Researcher: An isoleucine in a loop of the target, Glutaredoxin 1, lies against several hydrophobic side chains of a 76-residue helical minibinder.

The target sequence is: MNKSILHTIIIYTLASCPYCIKAKALLDKKNVIYEEIEVSNFTQEEKEAFIKKSGGKNTVPQIFIDNMHVGGCDDLFNLEQDGRLDKLLETQPKNKNSLTVSGA

The starting binder is: SERELARLVAEGFEKKYGISFKEVLSQNREKLEEHPSFARSLFVQILKFAGKPEKAEKFEPSEEFWEELEEVVENQ

Co-folded model of the target and the binder:
Amino acid sequence: MNKSILHTIIIYTLASCPYCIKAKALLDKKNVIYEEIEVSNFTQEEKEAFIKKSGGKNTVPQIFIDNMHVGGCDDLFNLEQDGRLDKLLETQPKNKNSLTVSGA
Amino acid sequence: SERELARLVAEGFEKKYGISFKEVLSQNREKLEEHPSFARSLFVQILKFAGKPEKAEKFEPSEEFWEELEEVVENQ
Repeated sequence: MNKSILHTIIIYTLASCPYCIKAKALLDKKNVIYEEIEVSNFTQEEKEAFIKKSGGKNTVPQIFIDNMHVGGCDDLFNLEQDGRLDKLLETQPKNKNSLTVSGA
Repeated sequence: SERELARLVAEGFEKKYGISFKEVLSQNREKLEEHPSFARSLFVQILKFAGKPEKAEKFEPSEEFWEELEEVVENQ
């Protein structure tokens, strides 16, 4: 795999959340760079934006890969079990719009 | 200084991941520009890895930092 291509990965967490720890452990195993945003000090406006971005959910973790909302810990592990997490992490933009695929 | 921080980031990234940061920056410039908080998080993580958590704690990448970073990686 070409390790020089970065995926924008964001996980919203709380410090003592066991599911957040579990989700981060999986991301660490994949050796990917991710941004961790702890939600404990969110203003009301930040919390409302987080919930809207997360499809109406106010739970943690919430995980985003390349601006796609994956969901929480169970959703991330479902992708892993189906082999789809590795496929998402291996996707390579070949040109400026390579993320869009024209199907037959 | 911004140049000192840029050097710490470029060298730290290469030490941590074994990949030239010049190559990573060239491949991901638009993505990092479009996602500044992700870019900040990357730089903070590298500064912590390099043993500079106090520099990482208050770090915000300025336009000057970005310019210095690009120059630092070109001169490696």

Modeller: That is target Ile33. Every structure and outcome here is a computed prediction, with no experimental check.

Researcher: Is the binder swap His35Asp likely to gain or lose affinity?

Modeller: Likely to lose it. The binder's loop histidine rests against target Thr8, and with aspartate the binder cannot be placed reliably. A short, charged side chain may be a poor substitute for the ring.

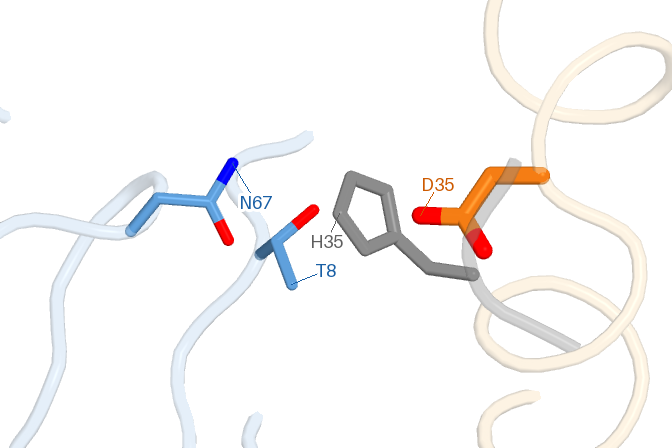
His35Asp near target Thr8 and Asn67, with the old side chain gray, the new one orange and target residues blue. In every panel, a dashed line is a polar contact in that particular model; the text follows the consensus of the predictions, so the two can differ.

Researcher: Tell me whether Tyr17Val gains or loses affinity.

Modeller: Neither; predicted affinity is about the same, so tyrosine stays. In helix 1, valine gives up the tyrosine's contact with target Ile33. Binder Phe13 moves from Ile33 to target Leu6 while binder Gln45 meets Ile33, which may compensate.

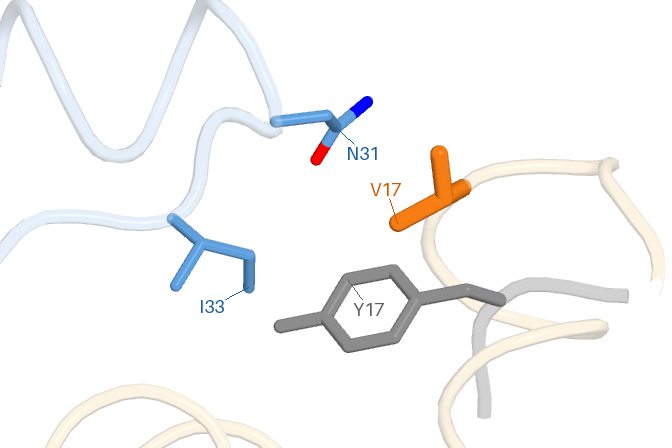
Tyr17Val with target Asn31 and Ile33.

Researcher: Does Glu30Ser retain less affinity than the current lead?

Modeller: No, it is predicted to retain about the same. Neither side chain at this helix 2 position makes lasting contact with the target, which probably explains the indifference. The starting design remains the lead.

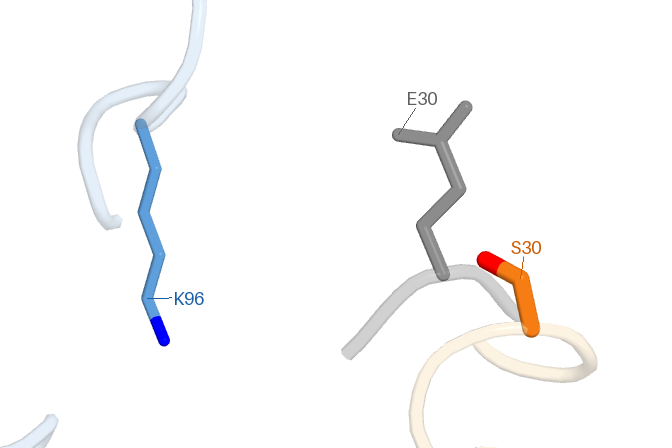
Glu30Ser with target Lys96.

Researcher: Assess whether Ser37Gly is likely to gain or lose affinity.

Modeller: Likely to gain a great deal, and it becomes the current lead. The helix 3 serine hydrogen-bonds to target Glu35, whereas glycine only grazes it, and binder Phe13 leaves target Ile33. Those losses don't explain the gain. Possibly removing the side chain lets the helix settle better against the target strand.

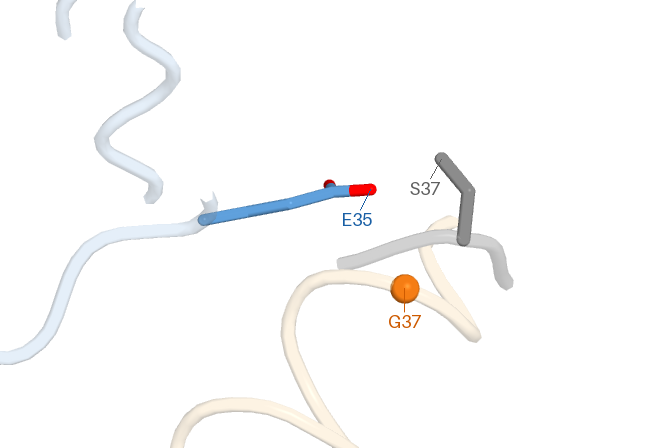
Ser37Gly beside target Glu35.

Researcher: Does Gln27Glu/Asn28Phe gain or lose affinity?

Modeller: It loses heavily in the prediction and is dropped. Both original helix 2 residues touch target Ile5, and binder Asn28 also hydrogen-bonds to the backbone of target Ser4 and Leu6. The variant has no dependable binding arrangement. Phenylalanine's side chain cannot make those bonds, though this design doesn't separate the swaps.

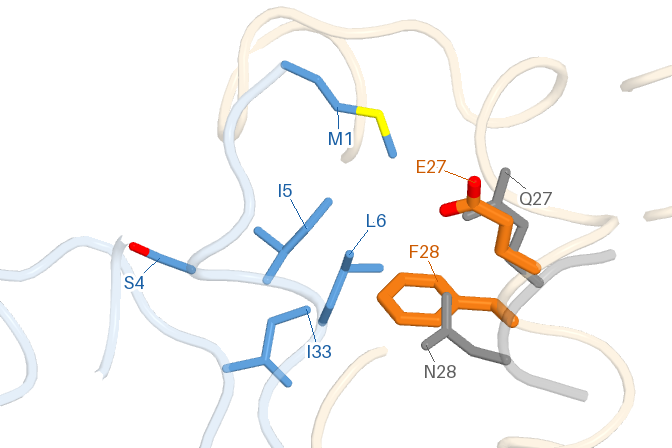
Gln27Glu/Asn28Phe with target Ser4, Ile5, Leu6 and Ile33.

Researcher: Does Leu32Gly retain less affinity than the current lead?

Modeller: Yes, far less is predicted. This helix 2 leucine only brushes target Leu6, yet with glycine the binder shifts. Its Ile19 and Glu23 leave target Ser4, while its Tyr17 meets target Ile5. Leucine may support the binder's own shape, which flexible glycine could loosen.

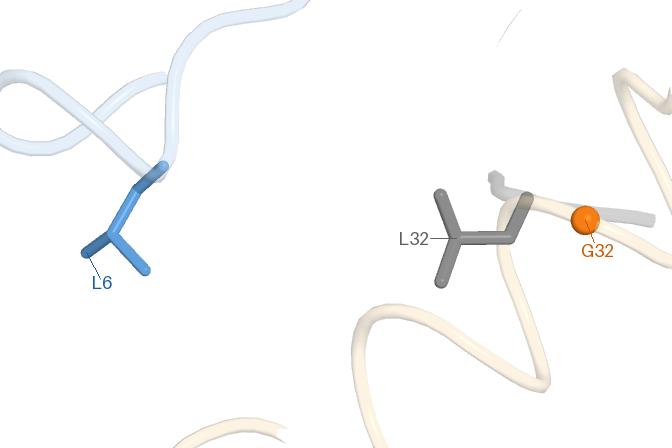
Leu32Gly near target Leu6.

Researcher: Assess the likely effect of Lys16Tyr/Asn28Glu on affinity.

Modeller: A likely gain, so both swaps join Gly37 in the lead. In helix 1, lysine scarcely reaches target Asn31, while tyrosine hydrogen-bonds to its backbone and lies against target Ile33. Binder Glu28 bonds to the backbone of target Ile5 and Leu6, where asparagine used Ser4 and Leu6. The binder shifts, bringing its Phe13 and Tyr17 onto target Leu6 and drawing its Ile19 and Glu23 off target Ser4. Either swap, or both, could be responsible.

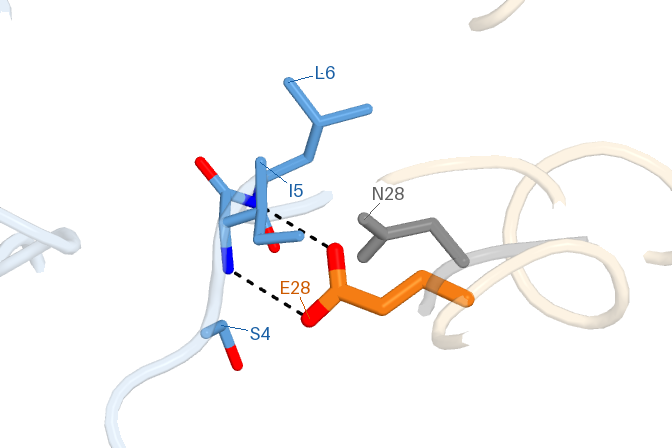
Asn28Glu with target Ser4, Ile5 and Leu6, the old binder overlaid on the new pose.

Researcher: Tell me whether Glu28Phe gains or loses affinity.

Modeller: It loses a great deal of predicted affinity, so glutamate stays. The ring touches target Ser4 and Leu6, but the backbone hydrogen bonds vanish, and binder Phe13 and Tyr17 come off Leu6. Exposed backbone in this target loop seems to need a polar partner.

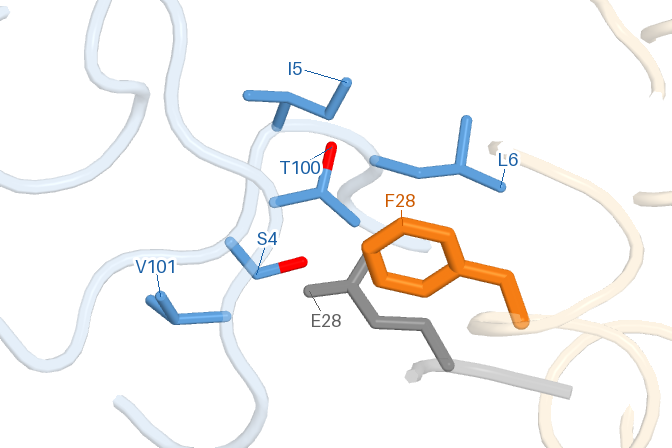
Glu28Phe with target Ser4, Ile5, Leu6, Thr100 and Val101.

Researcher: Does Ile19Leu/Leu42Val hold less affinity than the current lead?

Modeller: Yes, much less by prediction, and neither swap is kept. Binder Ile19, in a loop, sits against target Ile5 and Lys94, whereas leucine only skims Ile5. In helix 3, valine still reaches target Ile33, as Leu42 does. Binder Tyr17 and Val24 lose target Leu6, suggesting that these conservative swaps together disturb the hydrophobic fit.

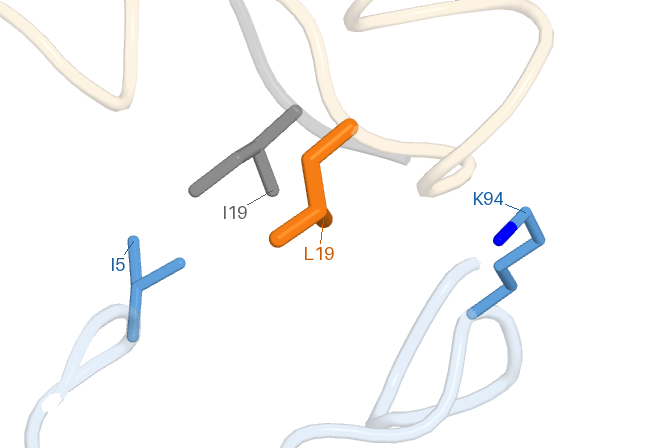
Ile19Leu with target Ile5 and Lys94.

Researcher: Is Tyr17Phe likely to gain or lose affinity?

Modeller: Likely to lose a lot. Tyrosine now lies against target Leu6 and Ile33, while phenylalanine keeps just a glancing contact with Ile33. The hydroxyl may help position the ring, although it shows no hydrogen bond to the target. Valine is tolerated here in the starting design, so the need for tyrosine may come with the shifted pose.

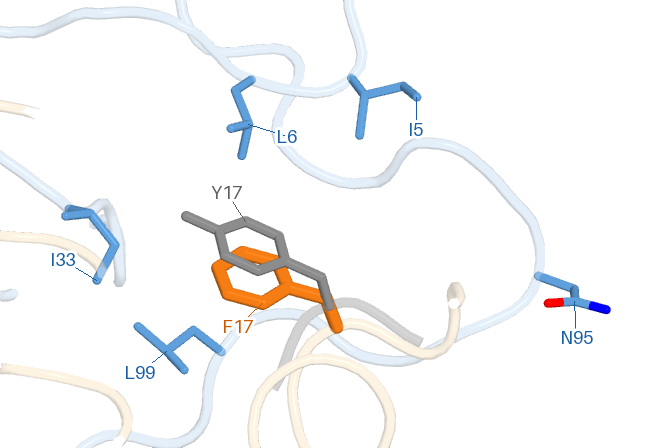
Tyr17Phe with target Ile5, Leu6, Ile33, Asn95 and Leu99.

Researcher: Tell me whether Leu42Val alone gains or loses affinity.

Modeller: It loses modelled affinity, so leucine stays. Contact with target Ile33 survives and binder Phe38 gains contacts, but target Leu6 loses binder Phe13 and its backbone bond to binder Glu28. The shorter side chain may seat the helices differently. The paired design fares worse, suggesting that Ile19Leu adds a cost there.

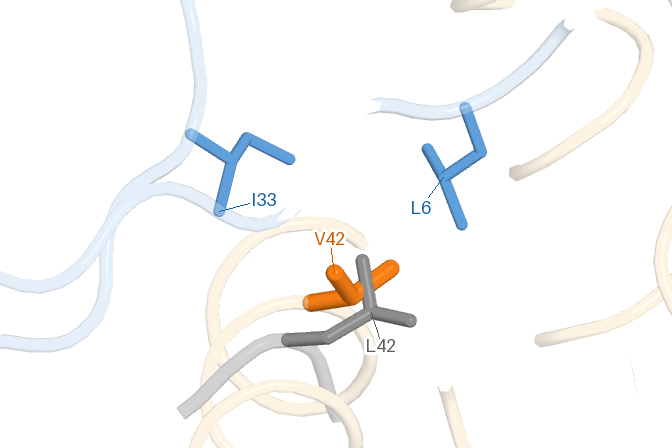
Leu42Val with target Leu6 and Ile33.

Researcher: Does Glu28Arg retain less affinity than the current lead?

Modeller: Yes, far less is expected. Arginine keeps a bond to the target Leu6 backbone and adds a salt bridge with target Asp66, but gives up target Ile5. The binder moves, and its Lys31 loses target Ser4, Leu6 and Thr8. Polarity alone seems insufficient, perhaps because a long, positive side chain displaces the nearby lysine.

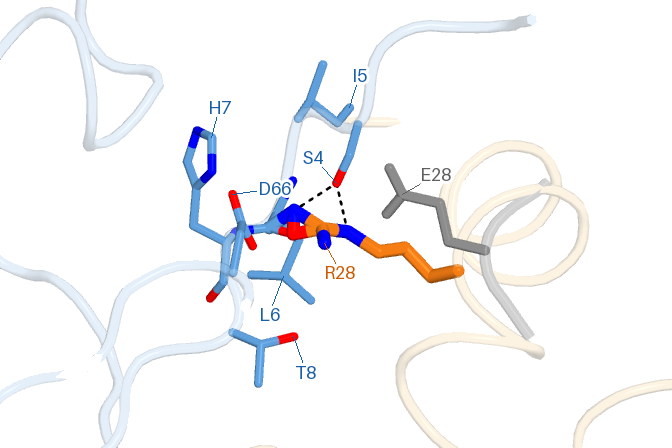
Glu28Arg with target Ser4 through Thr8 and Asp66.

Researcher: Assess whether Gln45Phe is likely to gain or lose affinity.

Modeller: Likely to gain, and the swap is carried into the lead. Both side chains reach from helix 3 to target Ile33, but an aromatic ring plausibly suits that nonpolar surface better than an amide does. Meanwhile, binder Tyr17 picks up target Lys94, and binder Tyr16 leaves Ile33.

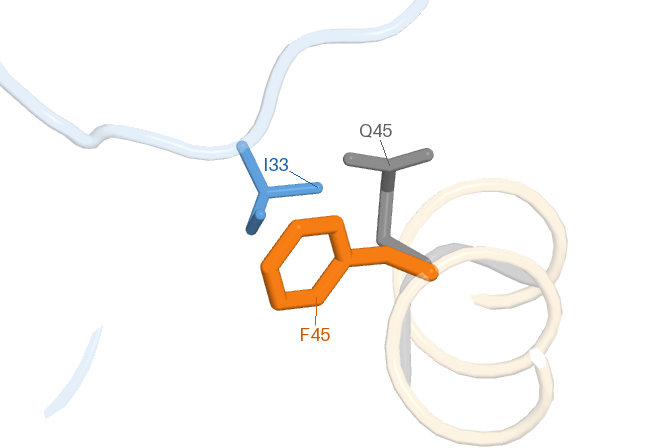
Gln45Phe beside target Ile33.

Researcher: Does Phe38Gly gain or lose affinity?

Modeller: Its computed affinity falls sharply. This helix 3 phenylalanine spans target His7, Thr8, Ile33 and Tyr34, and its backbone hydrogen-bonds to target Glu35. With glycine, no trustworthy placement emerges. Removing the ring probably empties the middle of the interface and may weaken the helix too.

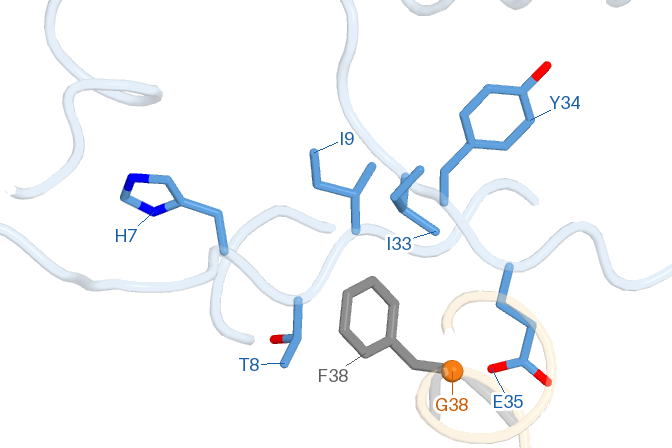
Phe38Gly overlaid on the earlier design's pose, with target His7 through Ile9 and Ile33 through Glu35.

Researcher: Does Gly18Gln keep less affinity than the current lead?

Modeller: Yes, it is predicted to keep far less. The loop glycine lightly touches target Asn95, and glutamine finds no steady partner. Binder Tyr17 trades target Lys94 for Ile33, and binder Tyr16 gains a bond to the target Asn31 backbone. These changes hardly explain the loss. The loop may need a backbone bend that glycine adopts more easily.

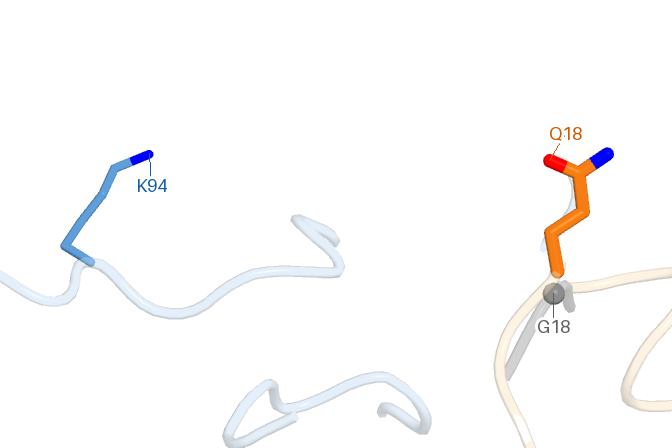
Gly18Gln near target Lys94.

Researcher: Is Leu32Asp likely to gain or lose affinity?

Modeller: Likely to lose heavily, leaving the lead unchanged. The leucine's faint contact with target Leu6 disappears and the binder shifts. Its Tyr16 meets target Asn2, while its Tyr17 loses target Leu6 and Lys94, and its Ile19 loses target Ile5. As with glycine, the inference is that leucine's hydrophobic bulk holds the binding face in shape.

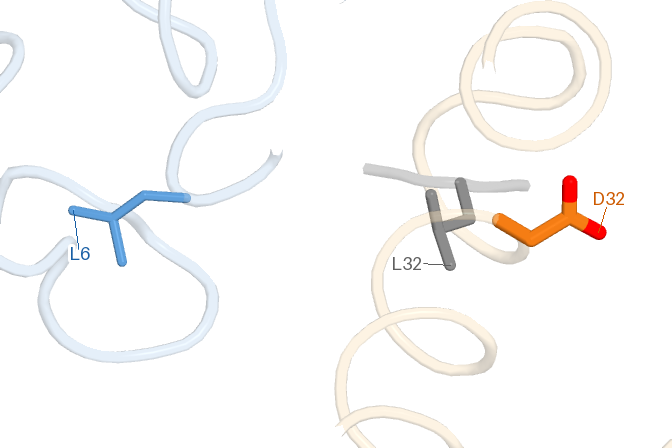
Leu32Asp near target Leu6.

Researcher: Which design comes out best overall?

Modeller: Lys16Tyr/Asn28Glu/Ser37Gly/Gln45Phe, which has a confidently modelled interface and is predicted to bind far better than the start.

Its sequence is: SERELARLVAEGFEKYYGISFKEVLSQEREKLEEHPGFARSLFVFILKFAGKPEKAEKFEPSEEFWEELEEVVENQ

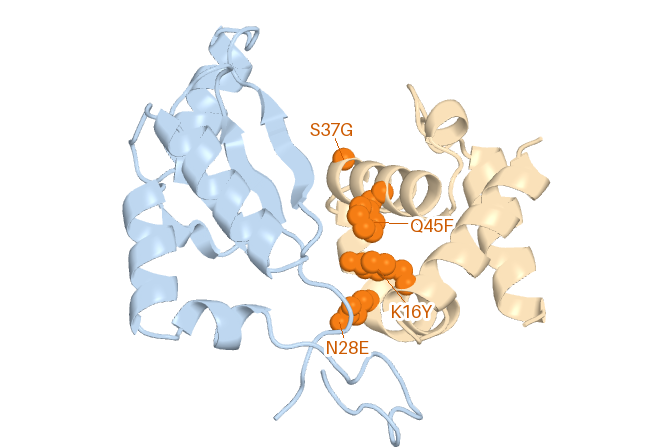
The final complex, with the target pale blue, the binder pale orange and side chains that differ from the start as orange spheres.

Researcher: What does this target want from a binder?

Modeller: The predictions favor hydrophobic cover for target Ile33, supplied by binder Phe38, Leu42 and Phe45, and for target Ile5 and Leu6, supplied by binder Phe13, Tyr17, Ile19 and Val24. They also favor polar partners for the target backbone at Ile5 and Leu6, here binder Glu28 and Lys31. Binder His35 suits target Thr8 and Asn67, and glycine is preferred to serine at binder position 37.

They disfavor phenylalanine or arginine at binder position 28, aspartate at 35, smaller side chains at 38 and 42, and removal of the Tyr17 hydroxyl. They also favor keeping binder Gly18 and Leu32, which hardly meet the target but may shape the surface that does.